Researcher: The target is a DUF960 domain-containing protein from Staphylococcaceae.

Target sequence: MKKFTTKTINHLVPKNVQSTLFSLVEKREIEYSRLFNKKPDYLSVFSLKILPNEIKIIFTQEDPEFNQIMTIKNSEYFAIDKIYIFRDDKSDDSFLTMLTPEEY

Starting nanobody, numbered sequentially along its chain: EVQLVESGGGLVQPGGSLRLSCVGSGRILRIRSMGWYRQAPGQEPEFLARITFMGITDYADSVKGRFTISRDLAKSTVYLQMDYLKPEDTAVYYCNAELFTRGGEAWGQGTQVTVSS

Modeller: Every structure and binding outcome here is computed rather than measured.

Researcher: Give me a call on I31M, in the binder's CDR1: keep, cut, or indifferent?

Modeller: The starting design has no reliable pose, so I31 has no contacts to name. Cut; predicted binding worsens. The variant finds no reliable pose either, which leaves the drop without a structural explanation.

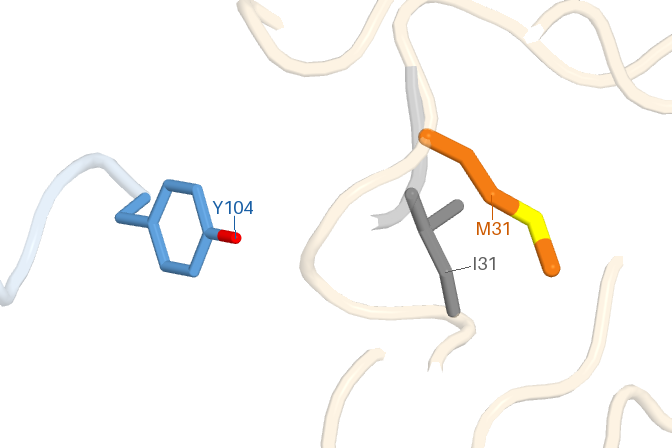
I31M near target Y104, with the old side chain in gray, the new one in orange and target residues in blue. Throughout, dashed lines are the polar contacts of just the one model drawn; a bond that most other predictions lack is treated as absent in the text.

Researcher: How does L99F, in CDR3, affect recognition of the target?

Modeller: The binder's L99 likewise has no assignable contacts. Predicted recognition improves greatly, and this variant becomes the current lead. The binder now adopts a defined pose, although F99 only grazes target Y42 and K90. With so little direct contact, the ring may work by bracing CDR3 in a shape that fits.

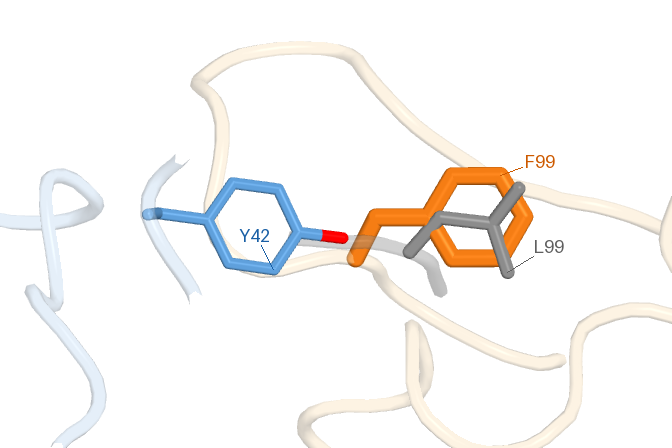
L99F beside target Y42.

Researcher: Does I28W, in CDR1, make this a better binder?

Modeller: I28 hydrogen-bonds to target Y104 through its backbone. No, a worse one by prediction. W28 keeps that bond, and binder R30 gains packing on target L43 and a backbone hydrogen bond to Y104, while binder R102 stops packing on target K90. The bulky ring adds no contact of its own and may shift how the loops sit, but these mixed changes don't settle the cause.

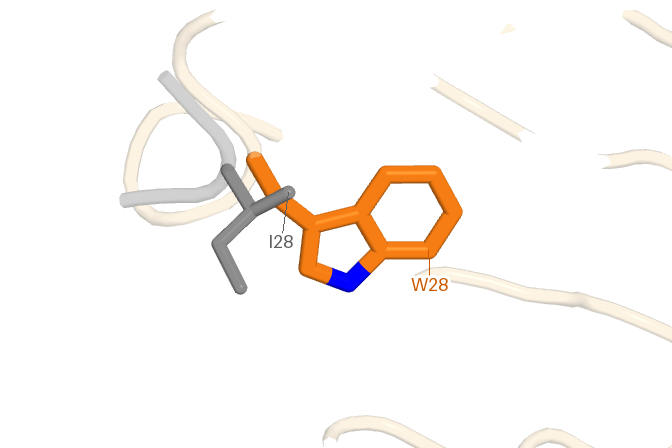
I28W, with no target residue close enough to be drawn.

Researcher: Would the binder bind better or worse after T101H?

Modeller: T101, in CDR3, rests against target Y42. Much worse, the prediction says. The variant no longer has a dependable pose. Threonine is compact and branched close to the backbone, so the larger imidazole ring may crowd this spot or change the loop's shape.

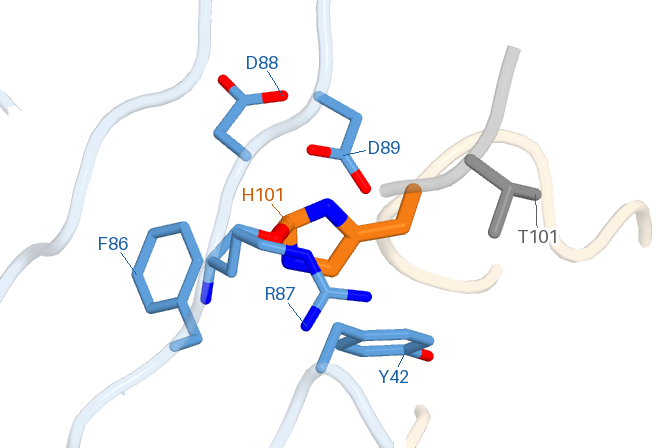
T101H near target Y42, F86, R87, D88 and D89.

Researcher: Keep, cut, or indifferent on L29V?

Modeller: L29, in CDR1, nestles against target L43, Y84 and Y104, a patch of aliphatic and aromatic side chains. Cut; predicted binding falls sharply, and the pose becomes uncertain. Valine is still hydrophobic, but it is one carbon shorter and probably cannot fill the patch as leucine does.

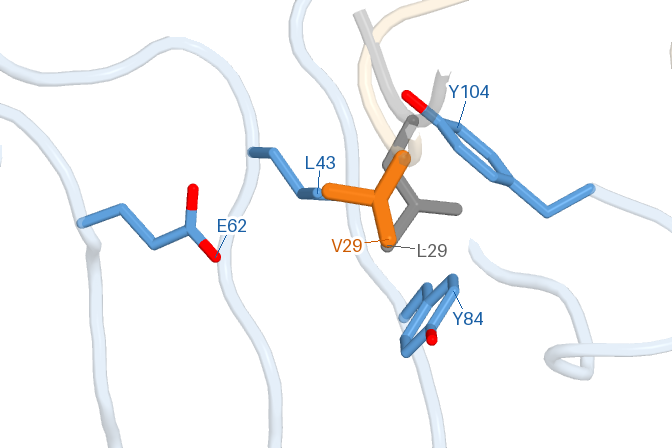
L29V among target L43, E62, Y84 and Y104.

Researcher: Help me understand what R32H does to recognition.

Modeller: R32, in CDR1, lies against target D88 and K90 and forms a salt bridge with D88. Recognition is predicted to improve, so H32 joins F99 in the current lead. Histidine hydrogen-bonds to D88 and still packs on K90. A mostly neutral ring may suit this mixed-charge site because it engages the aspartate without placing another positive charge beside the lysine.

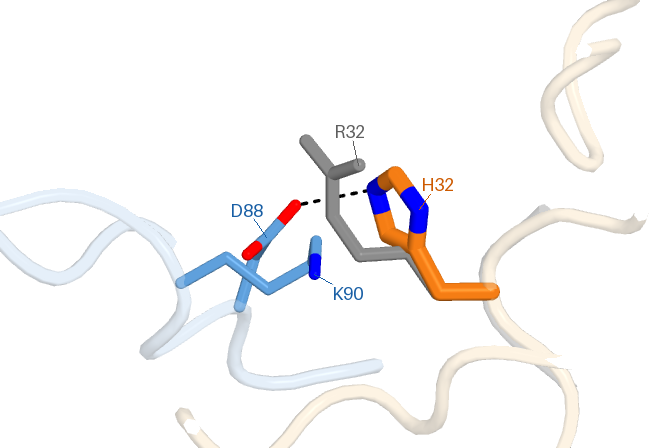
R32H beside target D88 and K90.

Researcher: Is the binder any better with M54L, in CDR2?

Modeller: M54 leans on target T6. Yes, it is predicted to be better, and L54 is carried forward. Leucine makes only light contact with target T6, T97 and L99, and binder R102 loses a hydrogen bond to the backbone of target K90. A less flexible hydrophobic side chain may be easier to settle here, though the contacts don't clearly explain the gain.

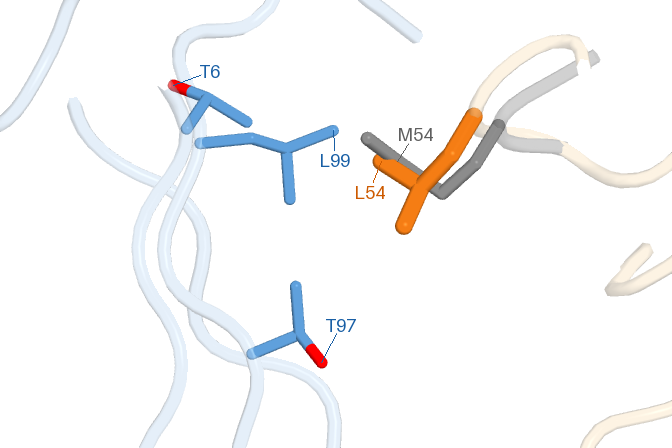
M54L near target T6, T97 and L99.

Researcher: On this current lead, would I31M bind better or worse?

Modeller: I31 now has an identifiable contact, a hydrogen bond from its backbone to target Y104. Worse, according to the prediction, so isoleucine stays. M31 makes the same bond, and the contacts offer no reason for the decline.

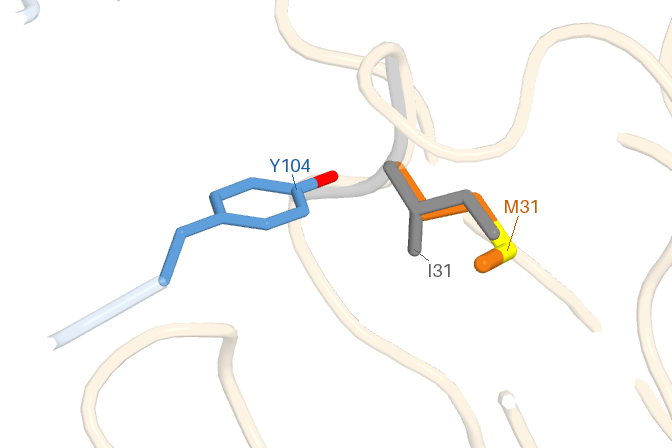
I31M beside target Y104.

Researcher: What's your call on L29F?

Modeller: Binder L29 still sits against target L43, Y84 and Y104. Cut; modelled binding is far weaker, and no trustworthy pose remains. An aromatic ring might seem a natural partner for two tyrosines, but phenylalanine is wider and more rigid than leucine. Together with the valine result, this suggests the patch selects for shape as well as hydrophobicity.

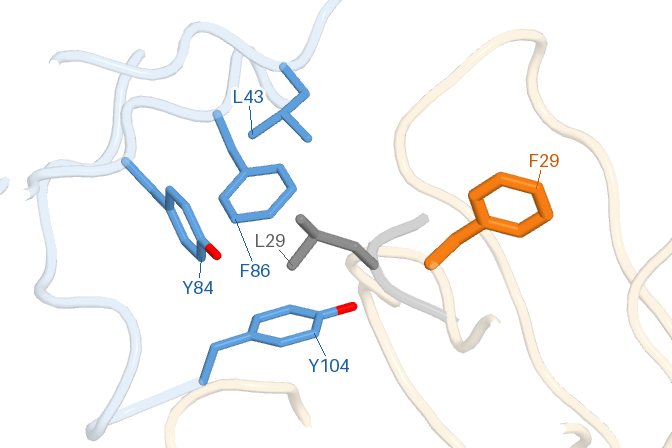
L29F laid onto the earlier design's pose, with target L43, Y84, F86 and Y104.

Researcher: What happens to recognition with I31M and M34R together, both in CDR1?

Modeller: I31 has its backbone bond to target Y104, and M34 has no persistent contact with the target. Predicted recognition improves, and both edits enter the current lead. M31 retains the bond, while R34 has no lasting target contact either. I31M alone lowered predicted binding on the same design, which points to M34R or to the pairing, but no variant carries M34R alone. Any benefit is probably indirect, perhaps through the loop's conformation.

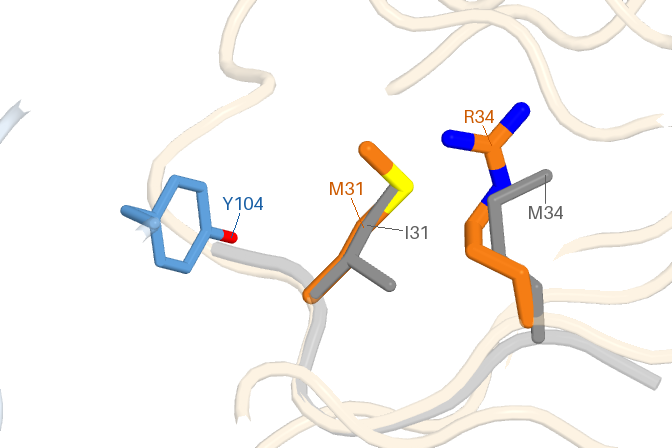
I31M and M34R, shown with target Y104.

Researcher: Does F100K, in CDR3, give a better binder?

Modeller: F100 packs against target Y42, F86 and D88, and its backbone hydrogen-bonds to the backbone of target D89 and K90. No, a far worse one is predicted, with no well-defined pose. Lysine could in principle pair with the nearby aspartates, but it lacks the broad, flat face that probably seats this residue against the target's two aromatic rings.

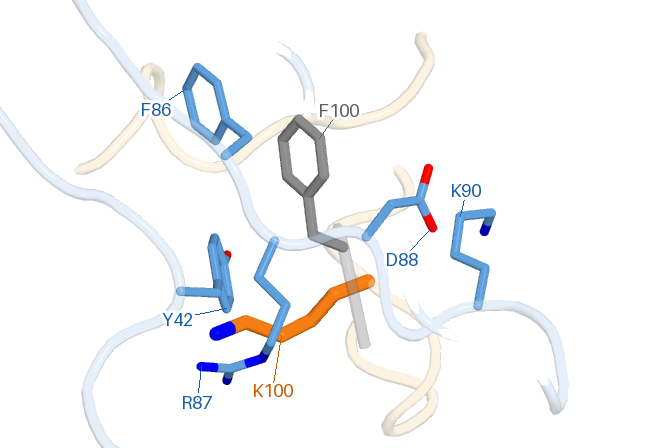
F100K laid onto the earlier design's pose, with target Y42, F86, R87, D88 and K90.

Researcher: And with the opposite charge, F100D: better or worse?

Modeller: This replaces the same ring on target Y42, F86 and D88, next to the same backbone bonds. Far worse in the prediction, and again the binder has no settled placement. Aspartate is short and costly to bury, and target D88 and D89 may repel it. Since both charges fare badly, losing the ring is the likelier common cause.

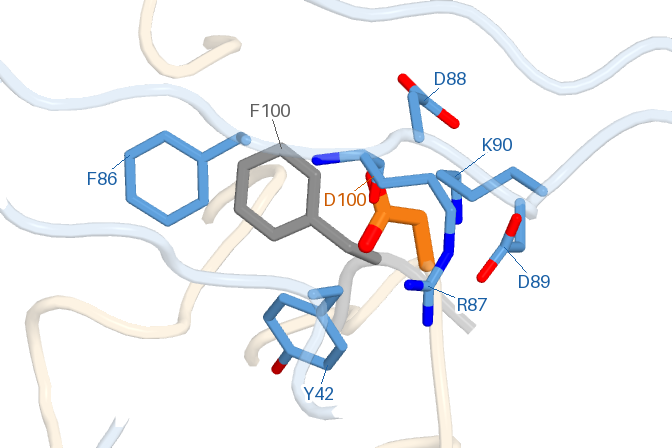
F100D laid onto the earlier design's pose, with target Y42, F86, R87, D88, D89 and K90.

Researcher: Give me a call on R27S with L29I, both in CDR1.

Modeller: R27 forms salt bridges with target E62 and D63, and L29 packs on target L43, Y84 and Y104. Cut; predicted binding drops steeply. S27 has no steady partner on the target. I29 keeps all three packing contacts and adds a backbone hydrogen bond to Y104. Binder R30 picks up contact with L43 but loses its backbone bond to target Y42. The missing salt bridges are a plausible cause, yet isoleucine's different branching could also matter, and this variant cannot separate the two.

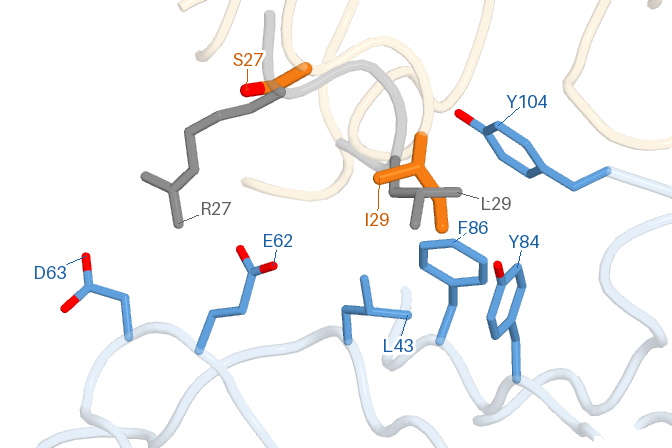
R27S and L29I with target L43, E62, D63, Y84, F86 and Y104.

Researcher: How is recognition affected by L29Y?

Modeller: The leucine it replaces touches target L43, Y84 and Y104. Recognition suffers badly in the prediction. Y29 still meets the two tyrosines but loses L43. As with phenylalanine, the ring probably cannot sit where leucine does, and here it also brings a polar hydroxyl to a largely hydrophobic patch.

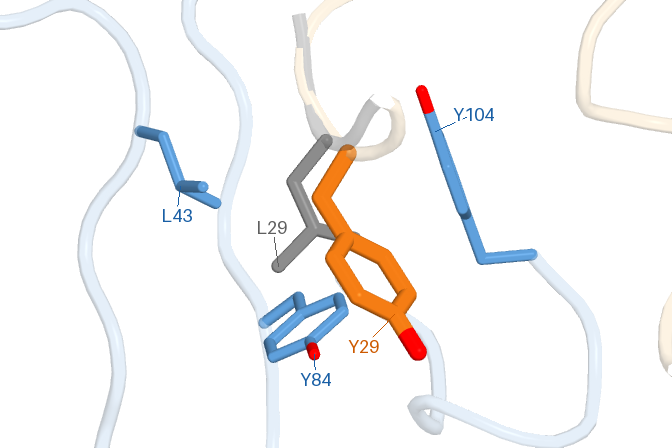
L29Y with target L43, Y84 and Y104.

Researcher: Does F100M make it a better binder?

Modeller: F100 combines packing on target Y42, F86 and D88 with backbone bonds to D89 and K90. No, it is predicted to be much worse. M100 still reaches Y42 and F86, but the D88 contact and the backbone bonds are gone. Hydrophobicity alone seems insufficient, and the rigid ring may also hold the binder's backbone in line with the target's loop.

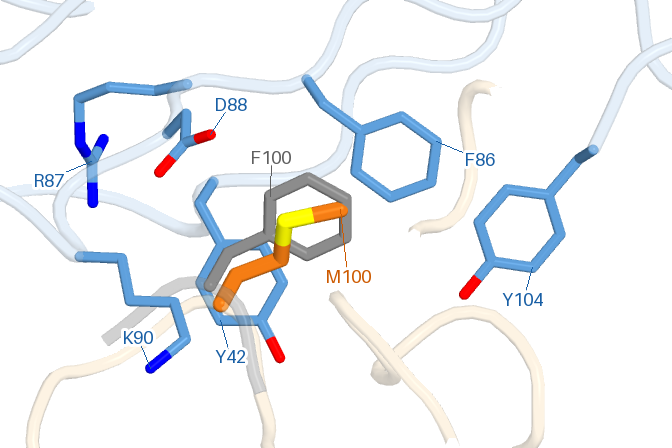
F100M with target Y42, F86, R87, D88, K90 and Y104.

Researcher: Would it bind better or worse after F99G?

Modeller: Binder F99 only brushes target Y42 and K90. Much worse, by prediction, and the pose is no longer reliable. Glycine removes the side chain and loosens the backbone. Phenylalanine outdoes both leucine and glycine here despite its light contact, which fits the idea that it supports CDR3 next to F100.

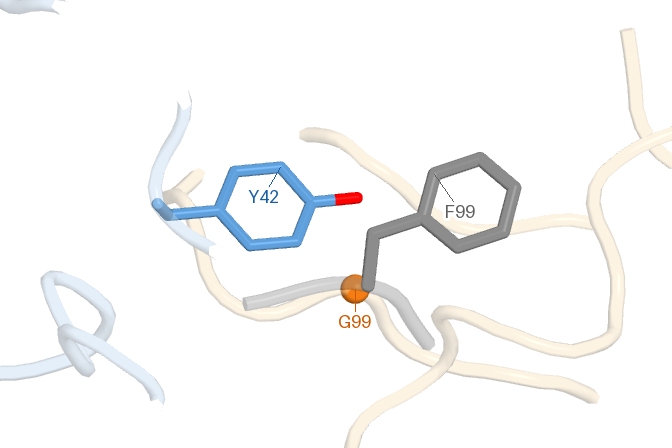
F99G near target Y42.

Researcher: Which design comes out best overall?

Modeller: The one carrying I31M, R32H, M34R, M54L and L99F. It has a confidently modelled interface and is predicted to bind far better than the start.

Its sequence: EVQLVESGGGLVQPGGSLRLSCVGSGRILRMHSRGWYRQAPGQEPEFLARITFLGITDYADSVKGRFTISRDLAKSTVYLQMDYLKPEDTAVYYCNAEFFTRGGEAWGQGTQVTVSS

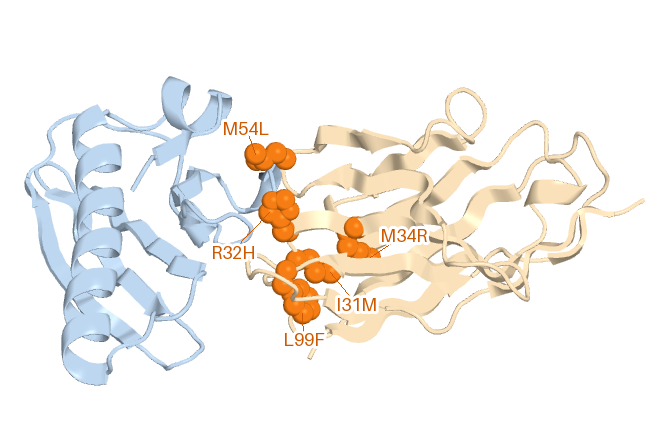
The whole final complex, with the target in pale blue, the binder in pale orange and side chains that differ from the start as orange spheres.

Researcher: So what does this target want from a binder?

Modeller: The predictions favor two closely fitted hydrophobic anchors: leucine at binder position 29 against target L43, Y84 and Y104, and phenylalanine at 100 against target Y42, F86 and D88, with its backbone bonded to D89 and K90. Beside the second anchor, they favor phenylalanine at 99, probably as a brace, and a compact threonine at 101 on target Y42.

Polar contacts surround these anchors in the model. Binder R27 pairs with target E62 and D63, R30 with D41 and E62, E98 with K90, and R102 with D92, though no variant tests any of these alone. Histidine is favored over arginine at 32, beside target D88 and K90.

Target Y104 also hydrogen-bonds to the backbone of binder I28 and M31 and packs against F53 and framework L73. Binder F53 covers target T97 and L99 as well, and leucine is favored at 54, where it rests on T97 in this design. Methionine at 31 is favored only alongside R34.

The predictions argue against valine or an aromatic ring at 29, charged residues or methionine at 100, glycine at 99, histidine at 101, tryptophan at 28, and R27S combined with L29I. At the anchors, they favor matching the side chain's shape as well as its chemistry.